The binder covers a largely helical face of the archaeal heme-degrading monooxygenase HmoA, where nonpolar side chains from the helices and neighbouring strands form a patch bordered by charged residues.

Target sequence: MINVGLYYKVKPGHEKDFESTFGNVVKLLKSGDTGFIDGKLYREVDDPSEYMIYTEWKDLESFEKFIKMKEYHETVDYGKTILETTPRHKIFGSSA

Starting design, a 63-residue minibinder: MSRRTALPIVAFAIIEAFAQYGGGEELLEEAERFLRENPNPSPEELREFLARLFDIARRRAQQ

The two are predicted to dock like this:
């Protein structure tokens, strides 16, 4: 079981809609047998446009399948605007 | 590819497109239709869908 923090800068003025969309995306992920367990949305205390999605996955393979897909990377690199918003992520294992 | 593999890619593409451009409900509806109509999408089908998703989001942001 692993945790992944995914970091996004949300376009100013769209924060409420981003929060609503996140809820629906979690429902979508839970509707399949994807290895996704749960997700929570956190907002930076001092920067209301900065968010972290803190996710839990069955294993690293489940998460890495989608992040390493060539087709996903090609879409993310599509156009300059997409490249400027490529999400940062950090993968966490249990310390014990 | 299987729905198990495709679903997280679609889900996080919605998140990324929305974070940058907005347009959440339309993007979600498009994604749900794609998954329903393509239960085992090919890599090419997924790539075409992802490009369409970002094009929808980008166009709405410029309205």
């Amino acid at each position: 079981m692993i945790n992944v923090g995914l970091y996004y800068k949300v376009k100013p003025g769209h924060e409420k809609d981003f929060e609503s969309t996140f809820g629906n995306v979690v429902k979508l992920l839970k509707s399949g047998d994807t290895g996704f367990i749960d997700g929570k949305l956190y907002r930076e205390v001092d920067d209301p446009s900065e968010y972290m999605i803190y996710t839990e996955w069955k294993d690293l393979e489940s998460f890495e399948k989608f992040i390493k897909m060539k087709e996903y990377h090609e879409t993310v690199d599509y156009g300059k605007t997409i490249l400027e918003t490529t999400p940062r992520h950090k993968i966490f294992g249990s310390s014990a | 590819m299987s729905r198990r593999t495709a679903l997280p890619i679609v889900a996080f593409a919605i998140i990324e497109a929305f974070a940058q451009y907005g347009g959440g409900e339309e993007l979600l509806e498009e994604a749900e239709r794609f998954l329903r109509e393509n239960p085992n999408p090919s890599p090419e089908e997924l790539r075409e869908f992802l490009a369409r998703l970002f094009d929808i989001a980008r166009r709405r942001a410029q309205q």

The binder's first helix lies along this patch, meeting target Tyr8, Phe18, Val25, Leu29 and Phe66, while its second and third helices add flanking contacts. All structures and binding outcomes described here are computed predictions, not measurements. Each trial makes replacements in the best design so far, called the template.

## Trial 1: R4H+Y21T

Binder Arg4 forms a salt bridge with target Asp33, and binder Tyr21 grazes target Ile82. For R4H+Y21T, predicted binding is about steady, and the template stays.

His4 loses the salt bridge but keeps a hydrogen bond to the target's Asp33 backbone and touches Gly32, while binder Thr21 remains peripheral. The retained contacts may explain the tolerance.

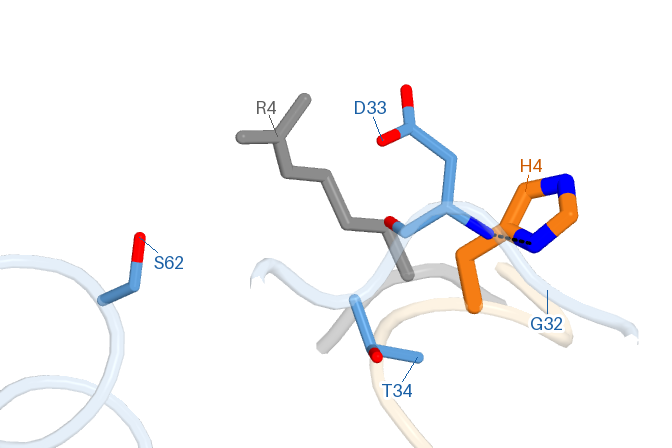
R4H beside target Gly32 and Asp33, with the old side chain gray, the new one orange and target residues blue. In every panel, a dashed line is a polar contact in that particular model; the text counts only contacts that most of the models share.

## Trial 2: T5E+L28F

Binder Thr5, in the first helix, has no stable partner, and binder Leu28, in the second, touches target Asn24. The binder bearing T5E+L28F is predicted to stick better than the template, and takes its place.

Glu5 forms a salt bridge with target Lys65 and rests against Met69, while Phe28 spreads across target Thr21, Asn24 and Val25. Charge pairing, broader packing or both could account for the gain.

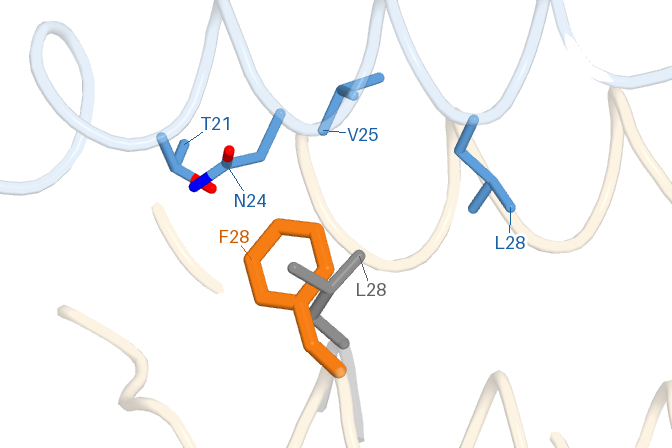
L28F with target Thr21, Asn24, Val25 and Leu28.

## Trial 3: R4S+E16M

Binder Arg4 pairs with target Asp33, and binder Glu16 pairs with target Lys70 while touching Tyr8, Leu83 and Pro87. Given R4S+E16M, the variant is expected to fall short of the template in binding.

Ser4 keeps only the hydrogen bond to the target backbone, and Met16 meets target Thr75, Leu83 and Pro87. The binder shifts, and its Glu5 also parts from target Lys65, suggesting that the lost salt bridges together help position the helix.

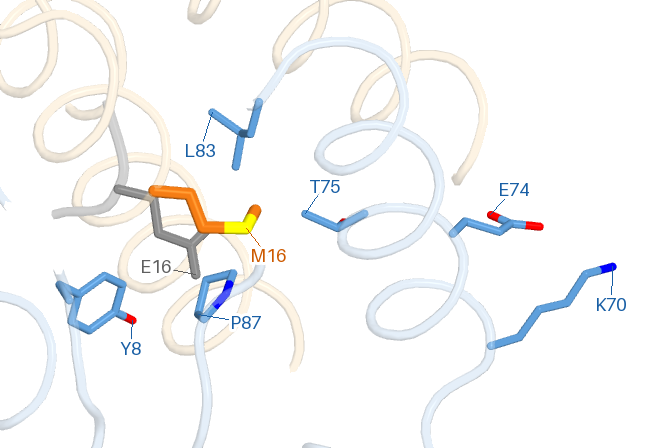
E16M with target Tyr8, Lys70, Thr75, Leu83 and Pro87.

## Trial 4: I15M+F28Y

Binder Ile15 sits among target Tyr8, Phe18, Val25 and Ile53, and binder Phe28 covers target Thr21, Asn24 and Val25. For I15M+F28Y, computed binding is essentially unchanged, so the template is kept.

Met15 additionally reaches target Thr21 and Phe22, whereas Tyr28 trades target Thr21 and Val25 for Leu28. Both replacements may be tolerated, or their effects may cancel.

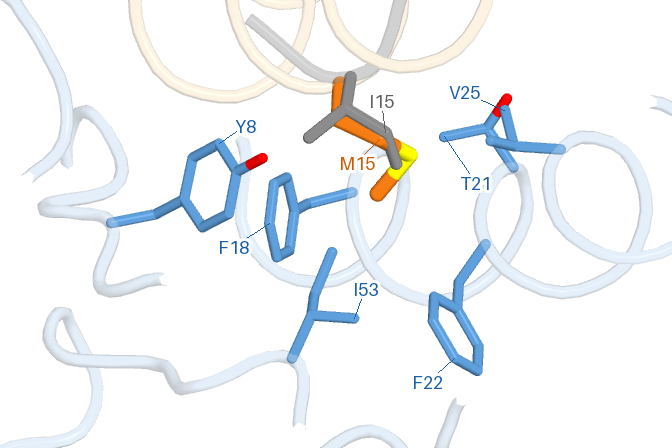
I15M with target Tyr8, Phe18, Thr21, Phe22, Val25 and Ile53.

## Trial 5: L7N+F12Y

Binder Leu7 rests on target Leu28 and Thr34, and binder Phe12 on target Leu6, Leu29 and Phe66. The binder bearing L7N+F12Y is predicted to stick far worse than the template.

It cannot be placed reliably on the target. Both replacements bring polar groups to largely nonpolar sites, where shedding water is probably costly.

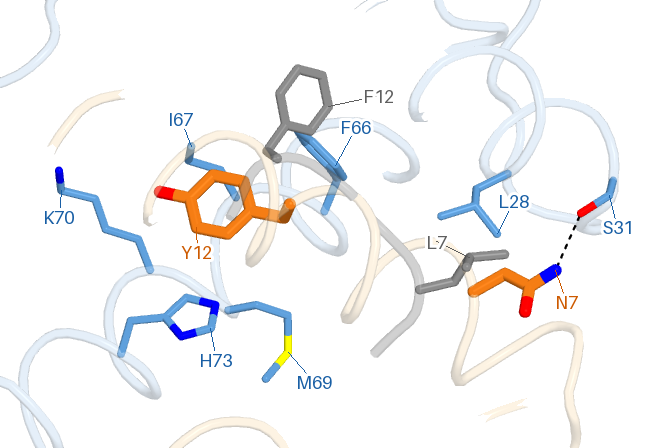
L7N+F12Y with target Leu28, Ser31, Phe66 and Met69.

## Trial 6: L7I+L46V

Binder Leu7 touches target Leu28 and Thr34, while Leu46, in the binder's third helix, makes no lasting contact. Given L7I+L46V, the variant is expected to surpass the template in binding, and both replacements are carried forward.

Ile7 keeps the same partners, and Val46 meets target His73. The new contact or a closer fit of isoleucine may be responsible, but the pair cannot be separated.

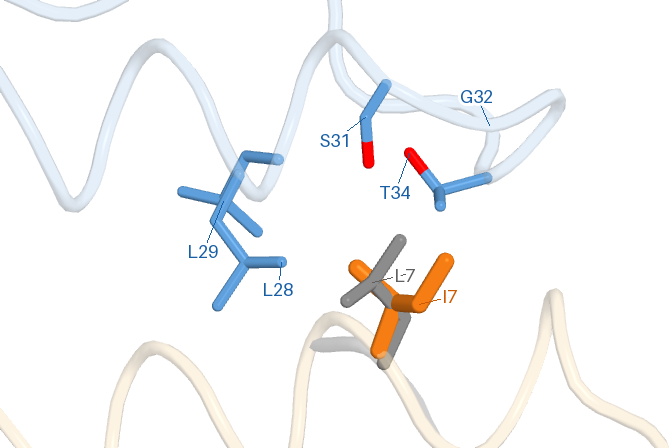
L7I with target Leu28, Leu29 and Thr34.

## Trial 7: R4V+A11P

Binder Arg4 pairs with target Asp33, and binder Ala11 lies against target Leu28 and Leu29. For R4V+A11P, modelled binding is much lower.

Val4 finds no stable partner, while Pro11 retains alanine's neighbours. Proline lacks the amide hydrogen needed within a helix, so distortion of the first helix may compound the lost contact.

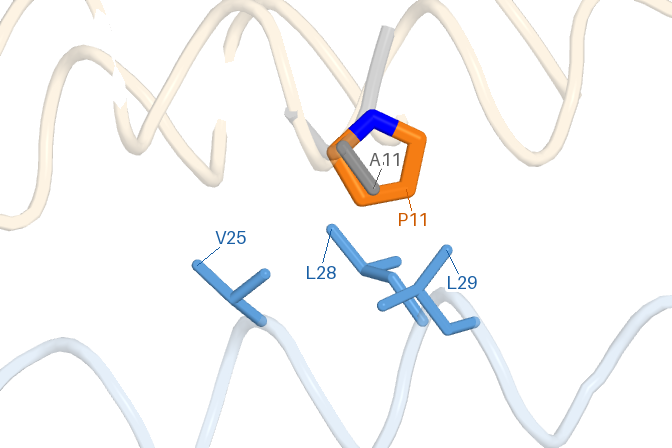
A11P with target Val25, Leu28 and Leu29.

## Trial 8: I15L+R47F

Binder Ile15 reaches target Ile53 in the nonpolar patch. Arg47, in the binder's third helix, touches target His73 and hydrogen-bonds to the backbone of Tyr72 and Thr75. The binder bearing I15L+R47F is predicted to hold the target less well than the template does.

Leu15 loses target Ile53, and Phe47 keeps only target His73. Phenylalanine cannot supply arginine's hydrogen bonds, a plausible cause, although either replacement could contribute.

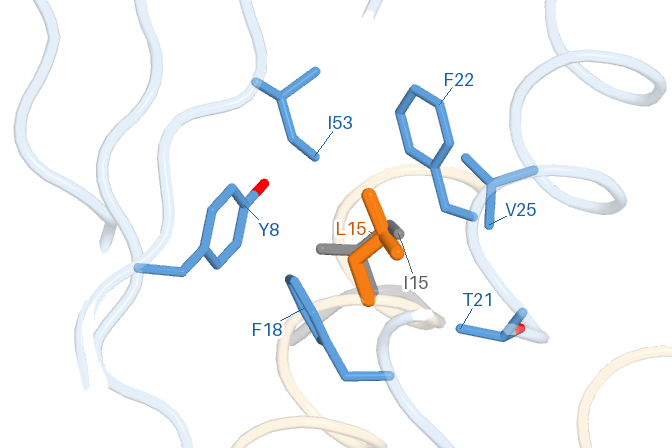
I15L with target Tyr8, Phe18, Val25 and Ile53.

## Trial 9: P8N+I15L

Binder Pro8 nestles among target Leu29, Thr34 and Phe66, and binder Ile15 among target Tyr8, Phe18, Val25 and Ile53. Given P8N+I15L, binding is expected to fall far short of the template's.

Asn8 loses target Leu29, and Leu15 again loses target Ile53. Since the previous trial shares I15L, the steeper decline suggests that polar asparagine suits proline's nonpolar site poorly.

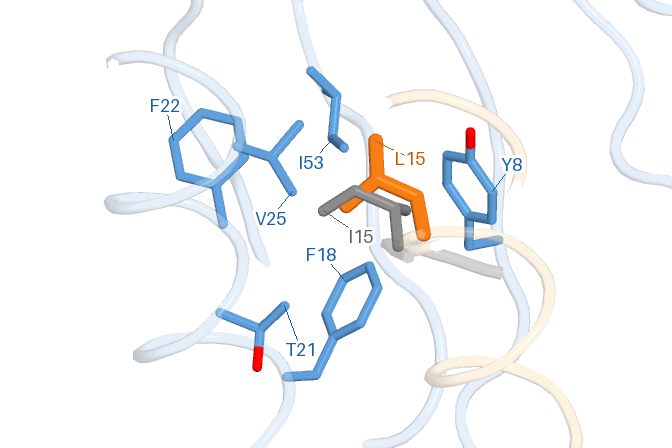
I15L among target Tyr8, Phe18, Phe22, Val25 and Ile53.

## Trial 10: I9L+Y21Q

Binder Ile9 touches target Met69 and Lys70, and in this template binder Tyr21 hydrogen-bonds to target Glu84. For I9L+Y21Q, predicted binding is much lower.

No dependable arrangement of the complex emerges, so contacts cannot explain the size of the loss. Altered branching at position 9 and removal of the tyrosine ring are both candidates.

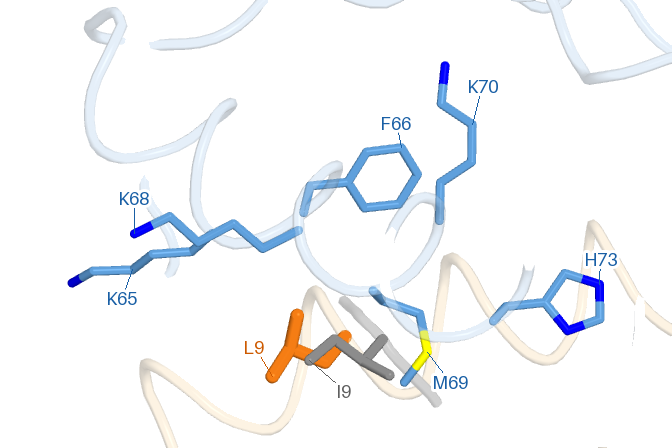
I9L with target Phe66, Met69, Lys70 and His73.

## Trial 11: E5D+Y21R

Binder Glu5 lies along target Lys65 and Met69, and binder Tyr21 meets target Glu84. The binder bearing E5D+Y21R is modelled as sticking far worse than the template.

Asp5 forms a salt bridge with target Lys65 but lacks glutamate's packing, and Arg21 has no settled partner. A matching charge at position 5 apparently cannot offset these losses.

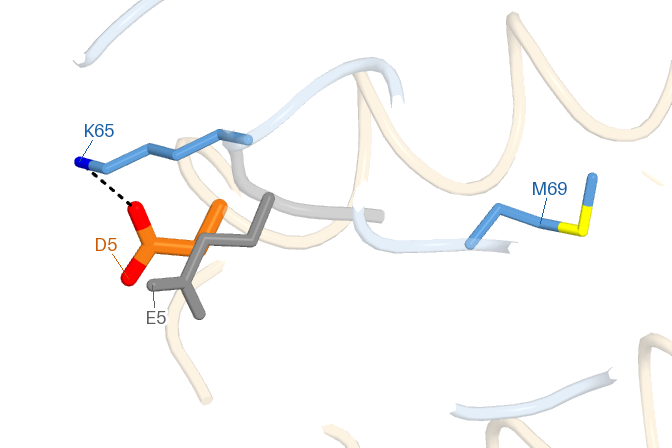
E5D with target Lys65 and Met69.

## Trial 12: E16L+F28K

Binder Glu16 pairs with target Lys70, close to the like-charged Glu74, and binder Phe28 covers target Asn24 and Val25. Given E16L+F28K, the variant is expected to fall well below the template in binding.

Its position on the target is uncertain. Losing a salt bridge and exchanging an aromatic ring for a charge probably outweigh any relief of repulsion.

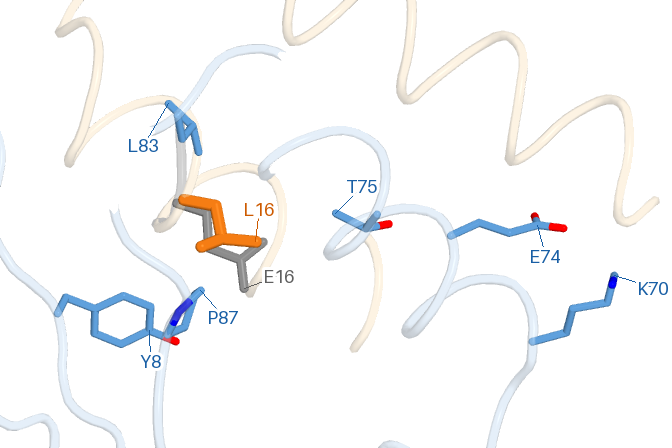
E16L with target Lys70, Glu74, Leu83 and Pro87.

## Trial 13: I15N+L50S

Binder Ile15 occupies the patch around target Phe18 and Val25, while Leu50, in the binder's third helix, touches target His73 and Glu74. For I15N+L50S, computed binding drops sharply.

No trustworthy bound structure results. Both replacements turn nonpolar contact residues polar, which likely reduces the benefit of burying these surfaces.

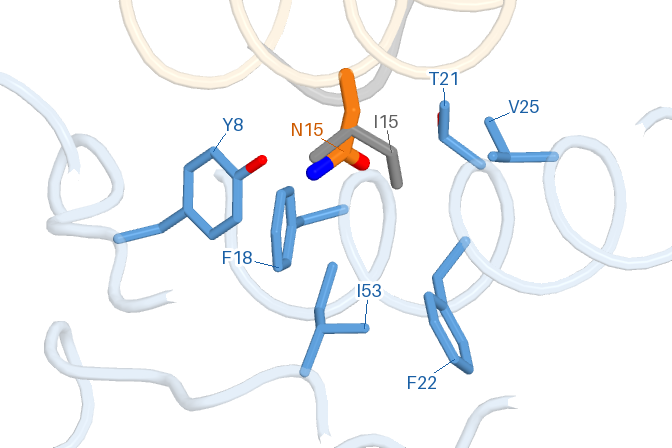
I15N with target Tyr8, Phe18, Val25 and Ile53.

## Trial 14: I15L+F18T

Binder Ile15 contacts target Tyr8, Phe18, Val25 and Ile53. One turn along, the binder's own Phe18 touches target Asp17, Phe18 and Thr21. The binder bearing I15L+F18T is predicted to stick better, and becomes the template.

Leu15 gives up target Ile53 but gains Thr21 and Phe22. Thr18 stays against target Asp17 and Phe18, and the backbone of binder Gly23 now hydrogen-bonds to that aspartate. Because I15L accompanies losses in trials 8 and 9, the smaller threonine may help in itself or may let leucine settle differently.

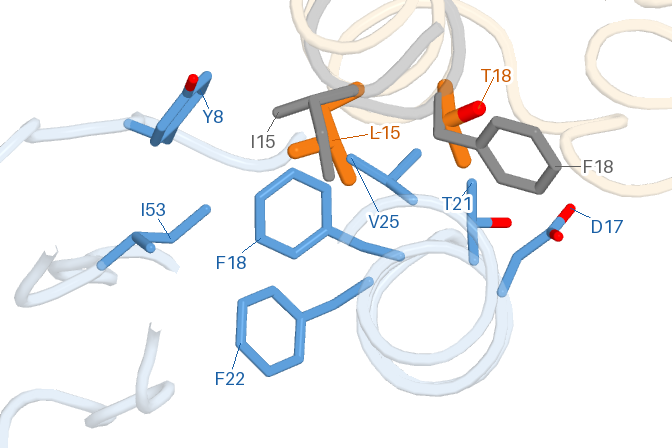
I15L+F18T with target Asp17, Phe18, Thr21, Phe22 and Ile53.

## Trial 15: Y21M+R47A

Binder Tyr21 now only brushes target His14 and Thr81, and binder Arg47 touches target Val76. Given Y21M+R47A, the variant is expected to fall far behind the template in binding.

Its placement is unreliable, and the modest contacts of the old residues do not explain so large a loss.

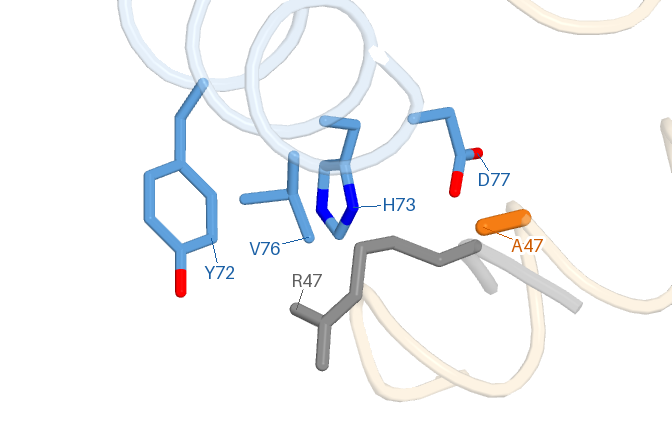
R47A, with the variant laid onto the template's pose, beside target Tyr72, His73, Val76 and Asp77.

## Trial 16: I7H+T18K

Binder Ile7 touches target Leu28, Leu29 and Thr34, and binder Thr18 touches target Asp17 and Phe18. For I7H+T18K, predicted binding is much lower.

His7 keeps only target Leu28, adding a hydrogen bond to its backbone, and Lys18 meets target Thr21 without pairing with Asp17. Binder Arg4 also loses its salt bridge. The new hydrogen bond seems a poor exchange for the lost contacts.

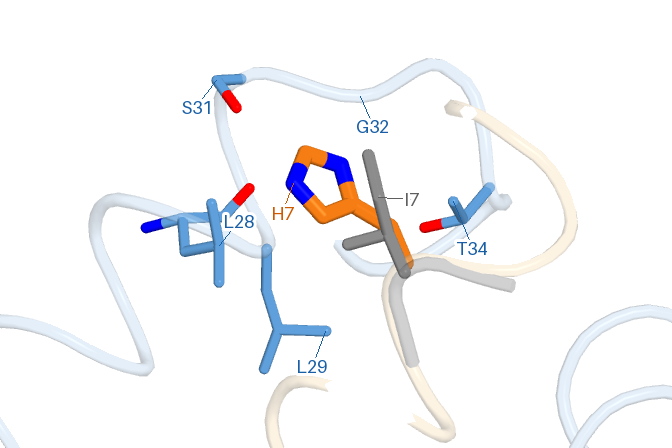
I7H with target Leu28, Leu29 and Thr34.

## The resulting interface

The best design comes from trial 14. It carries T5E+L7I+I15L+F18T+L28F+L46V, has a confidently modelled interface, and is predicted to bind far better than the starting design.

Final sequence: MSRREAIPIVAFAILEATAQYGGGEELFEEAERFLRENPNPSPEEVREFLARLFDIARRRAQQ

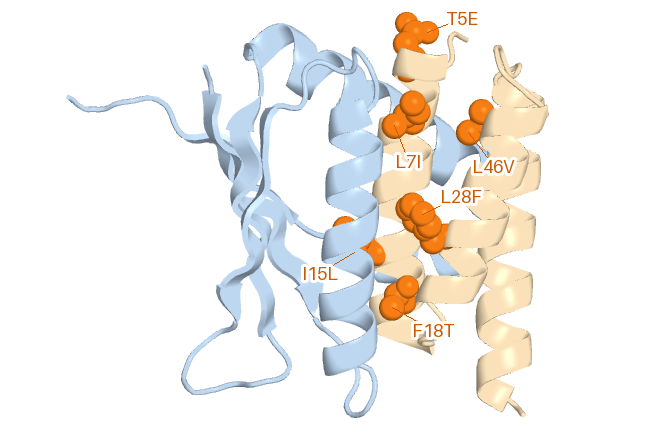
The final complex, with the target pale blue, the binder pale orange and side chains that differ from the start as orange spheres.

Because replacements come in pairs, preferences at single positions remain inferences. The predictions favour a nonpolar face on the binder's first helix: Ile7, Pro8, Ala11 and Phe12 around target Leu29, Ile9 against target Met69, and a hydrophobic residue at position 15 beside target Tyr8, Phe18 and Val25. Leucine does best there when paired with threonine at binder position 18.

Around this core, they favour binder Arg4, Glu5 and Glu16 opposite target Asp33, Lys65 and Lys70, respectively, although histidine appears tolerable at position 4. The flanking helices do best with an aromatic ring at binder position 28, by target Asn24, and with binder Val46 and Leu50 against target His73. Binder Arg47 and Tyr21 seem worth keeping, since every variant altering them declines except the one bearing Thr21.

The predictions disfavour variants that put polar or charged groups into the nonpolar contacts, introduce proline at binder position 11, shorten binder Glu5 or remove the charge of binder Glu16.